# Fitting a nanobody around a methionine

A methionine on a short helical stretch stood at the centre of this binding site. The target was a heavy-metal-associated domain-containing protein, and the binder was a nanobody (VHH) of 118 residues.

Target sequence: MKKKFKLEDLDCANCAAKMEDAIKKIPGVNDASVSFMTQKMSIDAEDAKFDEIMKEVVAVCAKVEPDCKILF

Starting binder: EVQLVESGGGLVQPGGSLRLSCAASDYISSLFSIGWYRQAPGKGREFVAAIFSGGRIYYADSVKGRFTISRDNSKNTVYLQMNSLRAEDTAVYYCAADTGDDSIELYWGQGTQVTVSS

This is the structural model for those sequences.
């Protein structure tokens, strides 16, 4: 399952790169992209666990940039 | 679709200056963002600077105080003024833009080479 999400308050291009790398390490994630200039992310992950994976994505992104919000 | 064409690259000595230009096929005032990335040999693309809709400007920490991004809407062109150039600034510089559509992908120019060498 591949979904795209808008991001709010992503103010650092290095933070976007760190988020992307961290998300790619989450079990069940097939691919991820975090784009600073579009203020969006794309997550490709296992269908059955997608909601659980997105909870971990939120947690990982909050560690990198607490002010950045993923808009569901 | 937007087409982007860079120019202004070249060979310059350390401490020198260059100004890069990016000409756009669409009005730059209608873009969500437009700016510059660079890629040194054997490395990934690194963010340099961008102007977002509403006029907000961002710089990478490595170039703050040395580089200035600006735009001229009448010429549909974005500029990168690069001062106090260093050897580590050597890279292909790419103009990139987002039109604000549903895509996560950027539109990219062909790149212009900047070489800082004594």
């Amino acid at each position: 399952m591949k979904k795209k999400f808008k991001l709010e308050d992503l103010d650092c291009a290095n933070c976007a790169a760190k988020m992307e790398d961290a998300i790619k390490k989450i079990p069940g994630v097939n691919d991820a992209s975090v784009s600073f200039m579009t203020q969006k992310m794309s997550i490709d992950a296992e269908d059955a666990k997608f909601d659980e994976i997105m909870k971990e994505v939120v947690a990982v992104c909050a560690k990198v940039e607490p002010d950045c919000k993923i808009l569901f | 679709e937007v087409q982007l064409v860079e120019s202004g690259g070249g060979l310059v000595q350390p401490g020198g200056s260059l100004r890069l230009s990016c000409a756009a096929s669409d009005y730059i005032s209608s873009l969500f963002s437009i700016g510059w990335y660079r890629q040194a040999p054997g490395k990934g693309r690194e963010f340099v600077a961008a102007i977002f809709s509403g006029g907000r400007i961002y710089y990478a920490d490595s170039v703050k105080g040395r580089f200035t991004i600006s735009r001229d809407n009448s010429k549909n062109t974005v500029y990168l003024q690069m001062n106090s150039l260093r050897a580590e600034d050597t890279a292909v510089y790419y103009c990139a833009a987002d039109t604000g559509d549903d895509s996560i992908e950027l539109y990219w120019g062909q790149g212009t080479q900047v070489t800082v060498s004594s």

All structures and outcomes here were computed predictions, not experimental measurements. Numbering runs sequentially along each chain and follows no antibody scheme.

At the start, target Met37 was surrounded by binder Ser33, Tyr37, Phe47, Ala50, Phe52, Ala96 and Leu106, drawn from the framework and all three binding loops (CDR1 to CDR3). Binder aromatic rings met target Phe36, while CDR3 reached the target's strands around Lys4 and Lys40. A script chose the replacements, applying each set to the running best.

## 1. S33R/D98G/D101M

Introduced into the starting binder, S33R/D98G/D101M was a large setback for predicted binding. In CDR1, Ser33 had hydrogen-bonded to the backbone of target Met37. In CDR3, Asp98 had rested against target Thr38, and Asp101 had made a backbone hydrogen bond to target Lys40. The variant could not be placed reliably. Arginine may have crowded the methionine, and glycine may have loosened the loop. The starting binder remained the running best.

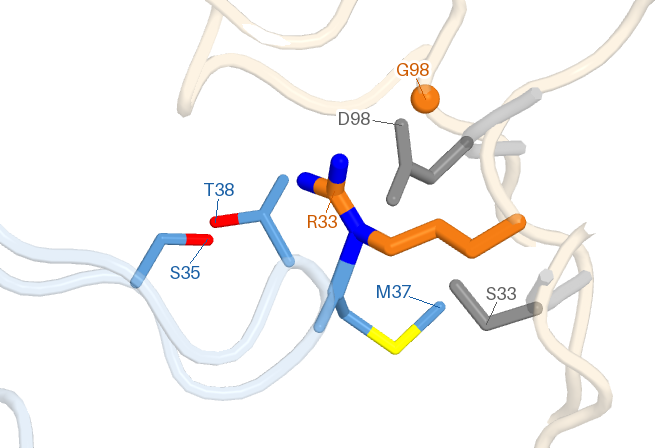
S33R and D98G near target Ser35, Met37 and Thr38, with old side chains in gray, new ones in orange and target residues in blue. Throughout, dashed lines are the polar contacts of just the one model drawn; some don't hold up in repeat predictions, and the text doesn't count them.

## 2. F32Y/G54N

With F32Y/G54N, the binder's modelled hold on the target was essentially unchanged. Tyr32 in CDR1 lay against target Thr38 and Gln39 as phenylalanine had, suggesting that either ring could serve. Position 54 in CDR2 made no lasting contact before or after. Neither replacement was kept.

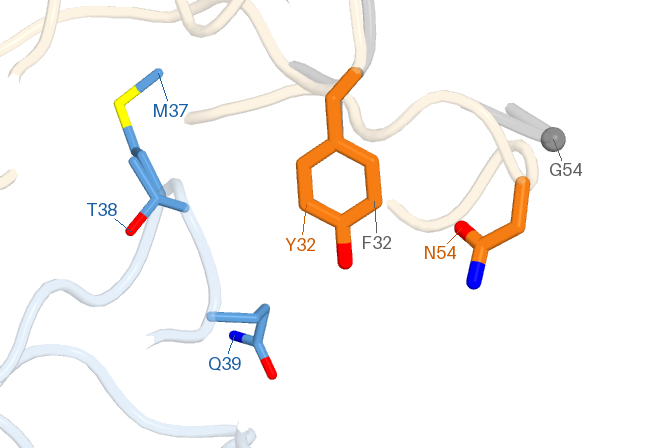
F32Y and G54N with target Met37, Thr38 and Gln39.

## 3. S33R/D102L

For S33R/D102L, the predicted call was far worse, and the pair was dropped. Binder Ser33 had bonded to target Met37, and Asp102 in CDR3 had made a backbone hydrogen bond to target Lys4. No dependable complex emerged. A second loss involving Arg33 suggested that space beside the methionine was limited, although arginine was never tested alone.

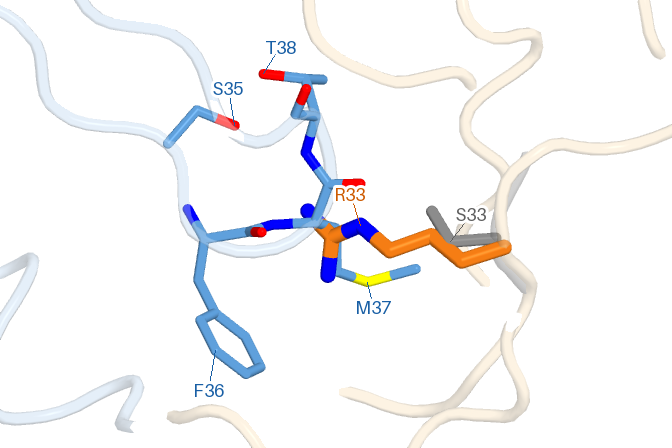
S33R laid onto the earlier design's pose, beside target Ser35, Phe36, Met37 and Thr38.

## 4. F32M/S103T

Once F32M/S103T was introduced, the computed interaction weakened. Binder Phe32 had covered target Thr38 and Gln39, and Ser103 in CDR3 had formed a backbone hydrogen bond to target Lys40. The new contacts were uncertain. Methionine lacks a flat ring, and threonine branches close to the backbone, so either could have disturbed the fit. Both were discarded.

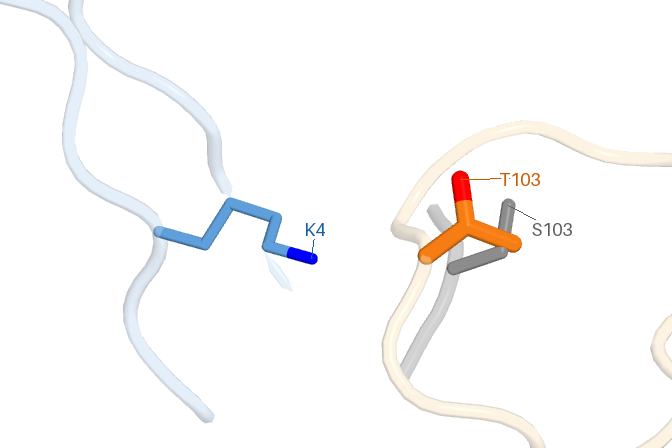
S103T with target Lys4.

## 5. F32Y/I34M/S103D

F32Y/I34M/S103D was unfavorable for predicted binding and was not retained. Ile34 in CDR1 had only grazed target Met37, and the variant had no trustworthy placement. Since Tyr32 had been tolerated in design 2, suspicion fell on the other replacements or the combination. An aspartate near target Lys40 might look attractive, but binder Ser103 had used a backbone bond there, which needs no side-chain charge.

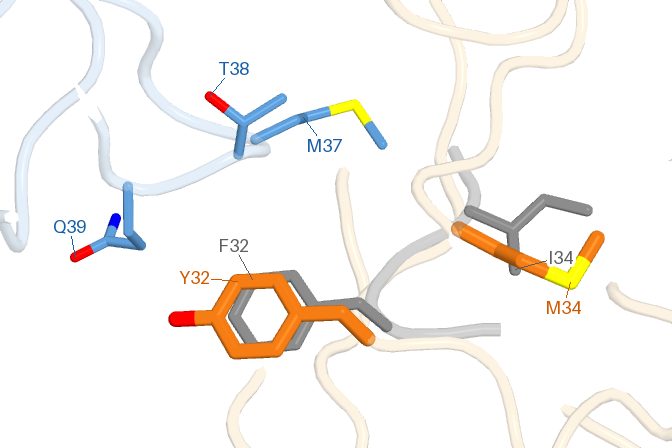
F32Y and I34M beside target Met37, Thr38 and Gln39.

## 6. I28T/L106P

The predicted affinity conferred by I28T/L106P exceeded that of the running best, and both replacements were carried forward. Position 28 in CDR1 had no stable contact in either form. Pro106 in CDR3 sat against target Met37 and Thr38, as leucine had.

Nearby, binder Ile104 gained backbone hydrogen bonds to target Ser35 and Thr38 but left target Ser33. Binder Phe32 lost contact with target Thr38, and binder Ser103 lost its bond to target Lys40. Proline restricts the backbone and may have set the loop in a useful shape, though Thr28 could also have contributed.

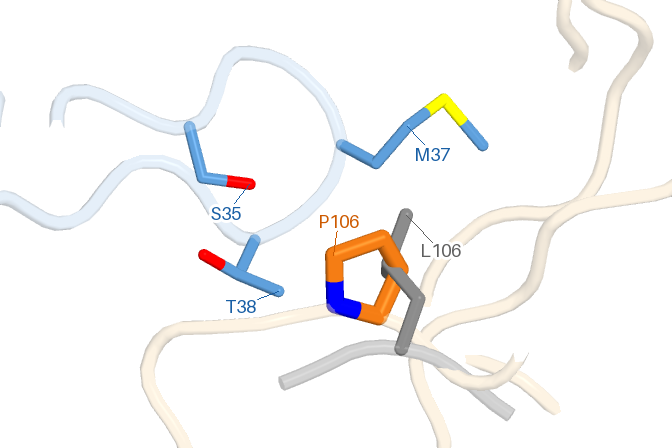
L106P beside target Ser35, Met37 and Thr38.

## 7. I34V/Y58R/D102E

Introduced into this binder, I34V/Y58R/D102E was a setback for modelled binding and was set aside. Tyr58 in CDR2 had touched target Asp11 and Phe36 and hydrogen-bonded to the aspartate. Arginine touched both, bonded to the aspartate's backbone and added a salt bridge. Binder Val34 still grazed target Met37. Binder Glu102 only brushed target Lys4 and Lys40, losing the backbone bond to Lys4, while binder Ser103 regained its bond to Lys40.

The contacts did not clearly explain the loss. An exposed salt bridge often yields little, because both charges must shed water to form it.

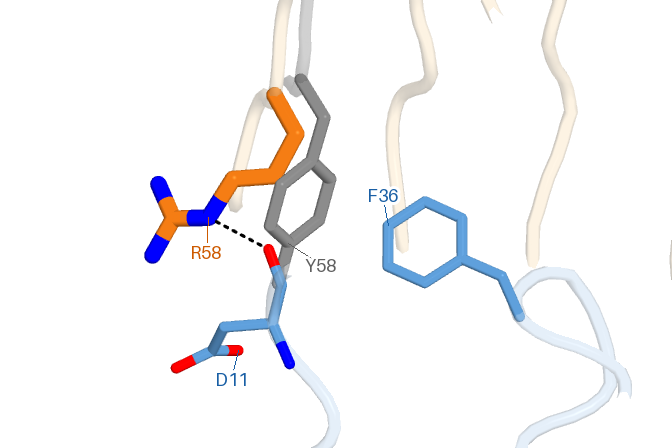
Y58R with target Asp11 and Phe36.

## 8. R56K/I104V

With R56K/I104V, the binder's predicted hold loosened sharply. In the running best, Arg56 in CDR2 formed a salt bridge with target Asp11, and binder Ile104 lay against target Lys4, Lys40, Met41 and Ser42. Lysine kept the charge but lacked arginine's forked bonding group, and valine removed one carbon. With no reliable structure, the cost could not be assigned to either, and neither was kept.

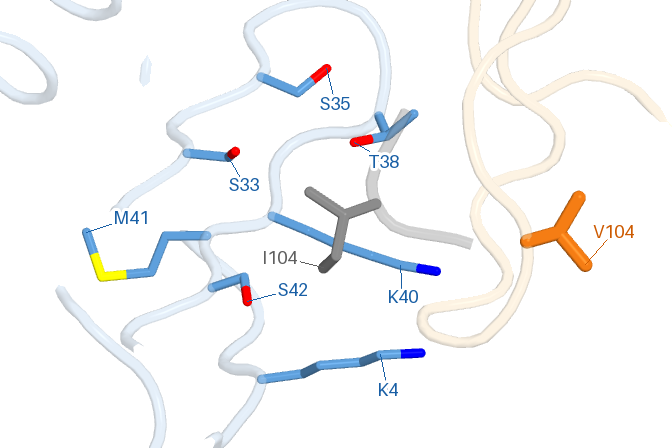
I104V laid onto the earlier design's pose, among target Lys4, Ser33, Ser35, Thr38, Lys40, Met41 and Ser42.

## 9. I34M/Y58F

For I34M/Y58F, the computed call was no real difference, so the running best stood. Binder Met34 grazed target Met37 as isoleucine had. Binder Phe58 lost the hydrogen bond to target Asp11 but stayed against Asp11 and Phe36. The ring therefore seemed to matter more than its hydroxyl, unless the two replacements offset each other.

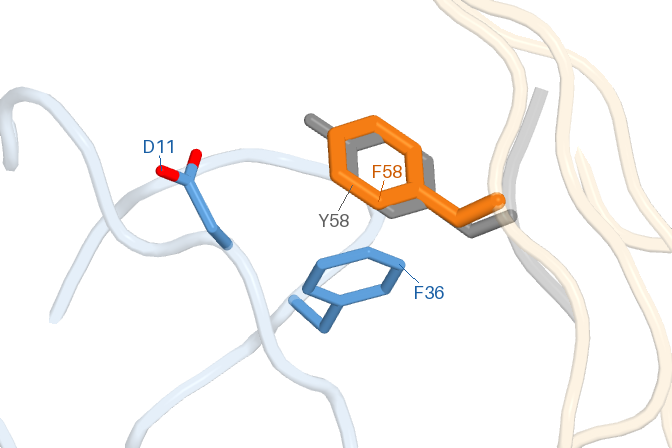
Y58F with target Asp11 and Phe36.

## 10. A96G/I104V

Once A96G/I104V was introduced, the modelled interaction weakened greatly, and the pair was rejected. Ala96 in CDR3 had touched target Met37, and binder Ile104 had covered the target's strands. The variant found no convincing position. Glycine may have left a gap beside the methionine or made the loop too mobile, but Val104, shared with design 8, could not be excluded on this evidence.

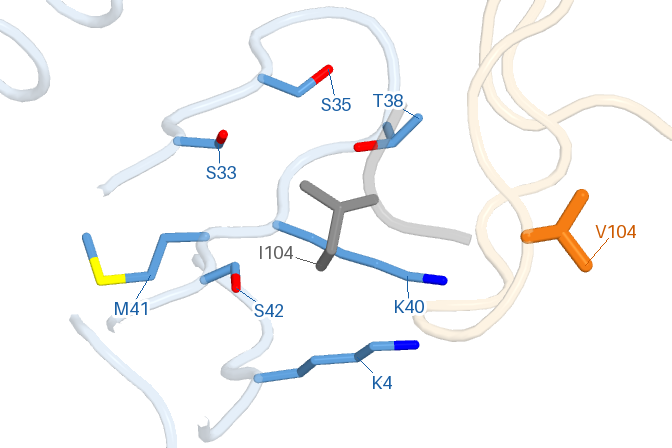
I104V superimposed on the earlier design's pose, with target Lys4, Ser33, Ser35, Thr38, Lys40, Met41 and Ser42.

## 11. T99I/I104V

T99I/I104V was favorable for predicted binding and became the running best. Binder Val104 preserved isoleucine's packing partners and its backbone bonds to target Ser35 and Thr38. Position 99 in CDR3 had no persistent contact before or after, so the contacts left the gain unexplained.

Valine was evidently acceptable here. The losses in designs 8 and 10 thus more likely arose from R56K and A96G, alone or together with valine.

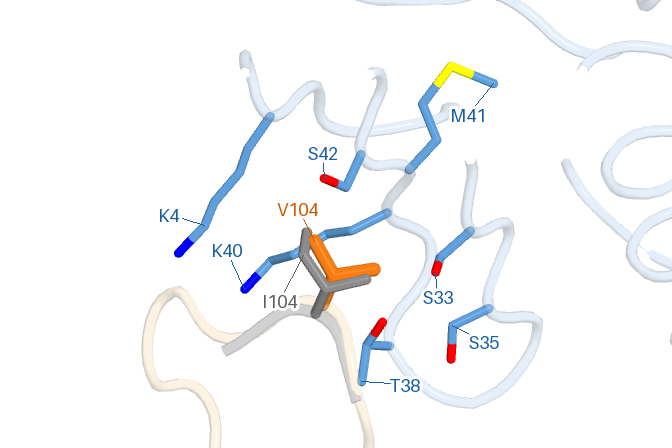
I104V among target Lys4, Ser33, Ser35, Thr38, Lys40, Met41 and Ser42.

## 12. D102N/P106I

The expected affinity conferred by D102N/P106I trailed far behind that of the running best, which was retained. Binder Asn102 made a backbone bond to target Lys4, which aspartate had by then only brushed. Binder Phe32 and Ser33 also gained packing on target Thr38 and Met37, respectively.

However, binder Ile106 kept target Met37 but lost Thr38, binder Val104 lost its bond to that threonine, and binder Ala96 left the methionine. This fitted the idea that proline shaped the loop, without isolating its effect.

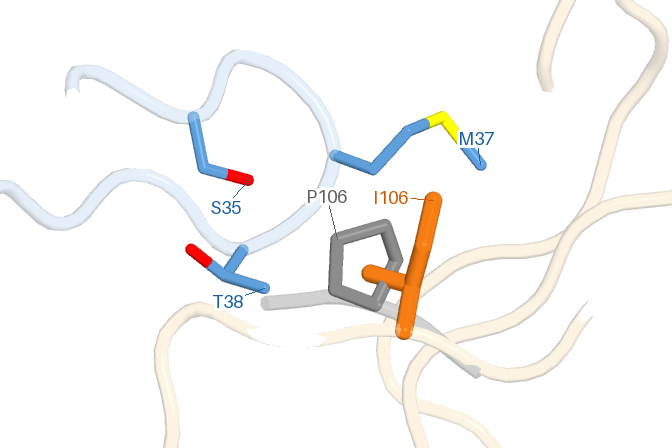
P106I beside target Ser35, Met37 and Thr38.

## 13. S33A/V104I/P106L

Introduced into the running best, S33A/V104I/P106L was a severe setback for predicted binding and was abandoned. Alanine removed the hydroxyl with which binder Ser33 had bonded to the backbone of target Met37. The other replacements restored starting residues in CDR3, where Val104 and Pro106 had both engaged target Thr38. The resulting pose was uncertain, but losing the hydroxyl, the proline or both was a plausible cause.

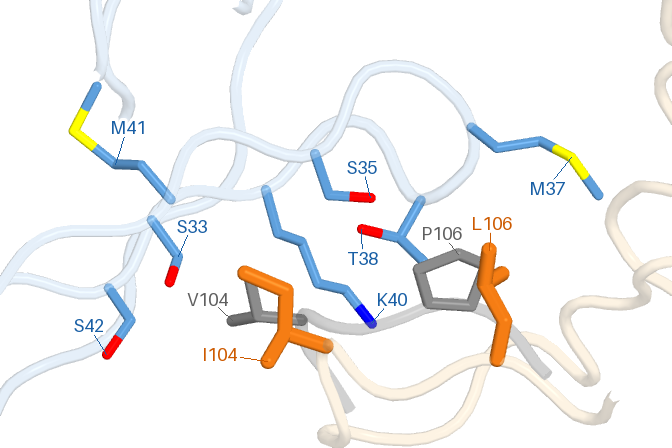
V104I and P106L with target Ser33, Ser35, Met37, Thr38, Lys40, Met41 and Ser42.

## 14. S33V/G35E/V104E

With S33V/G35E/V104E, the computed hold loosened drastically, and nothing was kept. Valine could not supply binder Ser33's side-chain hydrogen bond. Glutamates replaced Gly35 in CDR1, which had skimmed target Met37, and binder Val104 on the target's strands. No credible arrangement resulted. Burying charge in close-packed positions may have been costly, even with target lysines nearby.

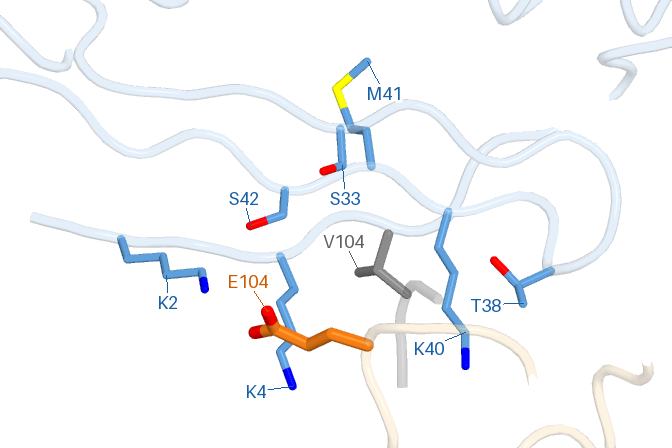
V104E laid onto the earlier design's pose, among target Lys2, Lys4, Ser33, Thr38, Lys40, Met41 and Ser42.

## 15. I34M/D102Y/S103D

For I34M/D102Y/S103D, the predicted call was far worse, and the running best stayed. Binder Asp102 had lightly touched target Lys4 and Lys40, and binder Ser103 had again held a backbone bond to Lys40. Their successors could not be located with confidence. Met34 had been tolerated in design 9, so the CDR3 pair seemed the likelier cause, especially as Asp103 had also appeared in design 5.

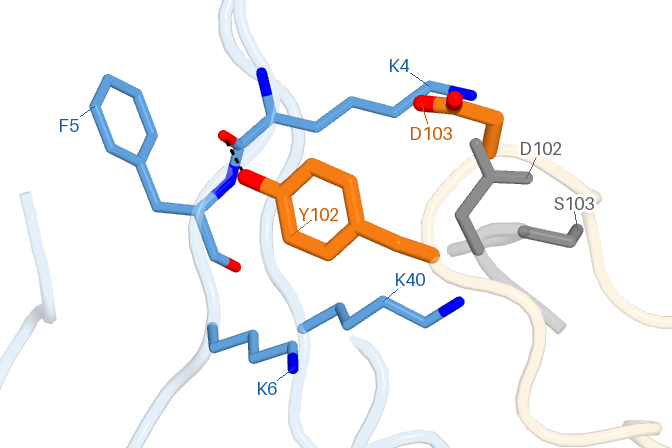
D102Y and S103D with target Lys4, Phe5, Lys6 and Lys40.

## 16. F52Y/V104Q/P106E

Once F52Y/V104Q/P106E was introduced, the predicted interaction weakened severely, and the set was dropped. Phe52 in CDR2 had lain against target Phe36, Met37 and Gln39, while binder Val104 and Pro106 covered the adjoining strands and helix. All three nonpolar side chains became more polar, which may have made them harder to bury. No reliable pose was available to check this.

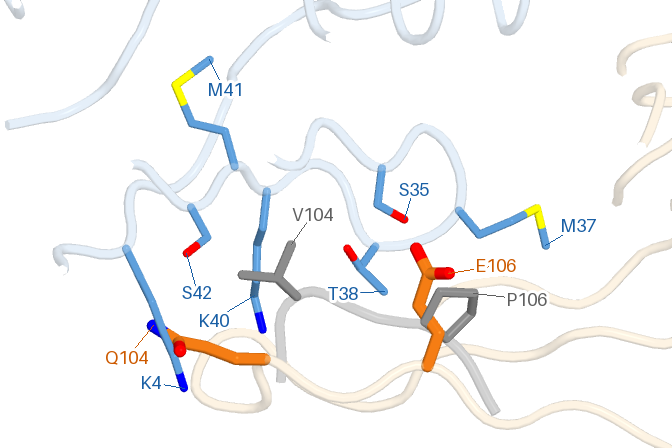
V104Q and P106E laid onto the earlier design's pose, with target Lys4, Ser35, Met37, Thr38, Lys40, Met41 and Ser42.

## 17. D98W/D102W

D98W/D102W was strongly unfavorable for modelled binding and was not adopted. Binder Asp98 had rested on target Thr38, with binder Asp102 at the fringe of target Lys4 and Lys40. The variant's placement was unresolved. Two tryptophans may have been too bulky for the loop, and they also removed negative charge from a loop facing lysines.

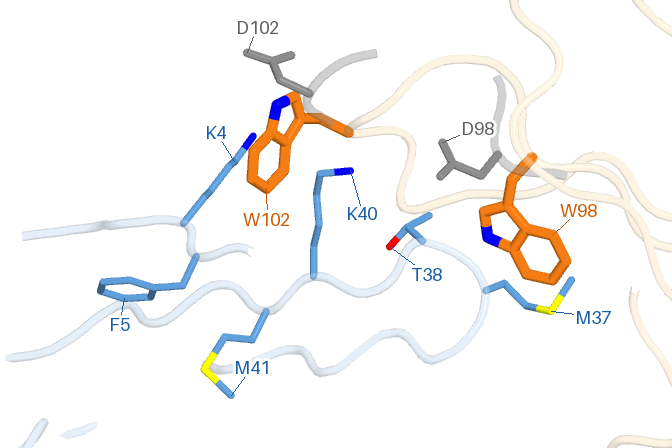
D102W and D98W with target Lys4, Phe5, Met37, Thr38, Lys40 and Met41.

## 18. I34L/A96M

The predicted affinity conferred by I34L/A96M fell far short of that of the running best, so both were discarded. Binder Ile34 had been marginal to target Met37, whereas binder Ala96 had packed directly against it. No dependable complex was obtained. Read alongside design 10, this suggested that position 96 suited something larger than glycine and smaller than methionine, although neither was tested alone.

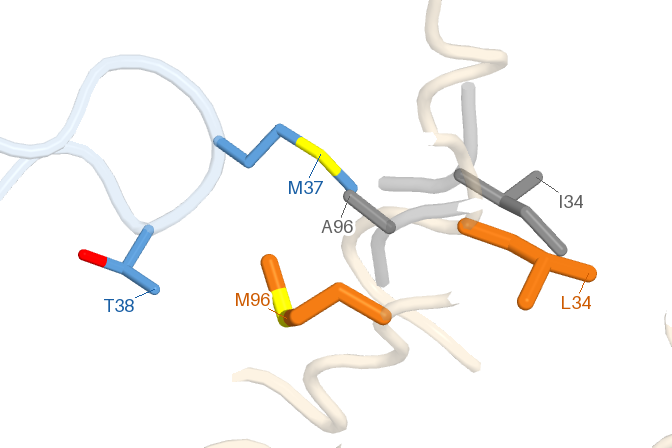
A96M and I34L beside target Met37 and Thr38.

## 19. I34M/D98S/G100L

Introduced into this binder, I34M/D98S/G100L was an improvement for predicted binding, and all three were kept. Binder Ser98 stayed against target Thr38 and added a hydrogen bond to the backbone of target Met37. Binder Met34 still only grazed that methionine, and position 100 in CDR3 remained without steady contact.

Elsewhere, binder Phe32 and Ser33 regained packing on target Thr38 and Met37, respectively, and binder Glu105 gained a hydrogen bond to the target's own Ser33. Serine can donate a bond to a backbone carbonyl, which charged aspartate cannot. That offered a plausible explanation, but the credit belonged to the set.

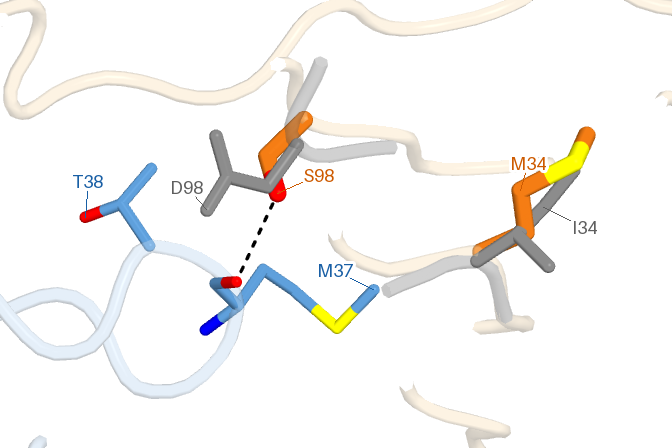
D98S and I34M beside target Met37 and Thr38.

## What this target wanted from a binder

Design 19 was the overall best, with predicted binding far better than at the start. It carried I28T/I34M/D98S/T99I/G100L/I104V/L106P.

Final binder: EVQLVESGGGLVQPGGSLRLSCAASDYTSSLFSMGWYRQAPGKGREFVAAIFSGGRIYYADSVKGRFTISRDNSKNTVYLQMNSLRAEDTAVYYCAASILDDSVEPYWGQGTQVTVSS

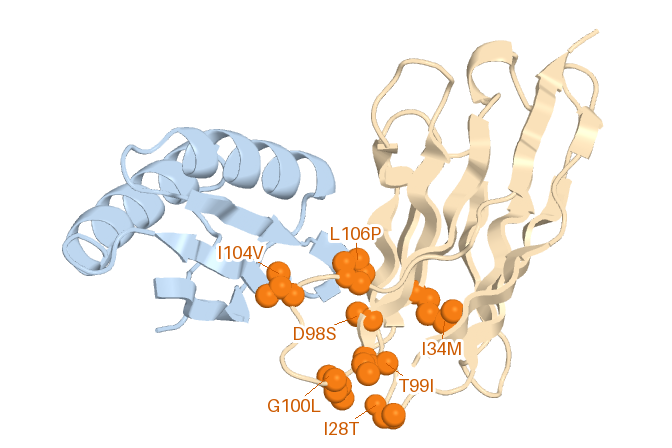
The whole final complex, with the target in pale blue, the binder in pale orange and side chains that differ from the start as orange spheres.

The predictions favored a close enclosure of target Met37, with aromatic walls from binder Tyr37 and Phe52 and small side chains at Ala50 and Ala96. Serines at binder positions 33 and 98 supplied compact hydrogen-bond donors for the methionine's backbone.

Around this centre, they favored rings at binder position 32 against target Thr38 and Gln39, and at positions 47 and 58 against target Phe36. Phenylalanine and tyrosine appeared interchangeable at 32 and 58, while binder Arg56 paired with target Asp11. In CDR3, they favored valine or isoleucine at 104 on the target's strands and proline at 106, in a loop making backbone bonds at 101, 103 and 104.

The predictions argued against bulk at binder positions 33, 96 and 98, glycine at 96, loss of the hydroxyl at 33, and polar or charged side chains at 104 and 106. Every design that replaced Asp102 or Ser103 also lost ground. Because replacements always came in groups, these preferences remained inferences. Together they pointed to small residues close to the methionine, rings around it, and a CDR3 shaped to lay its backbone against the target.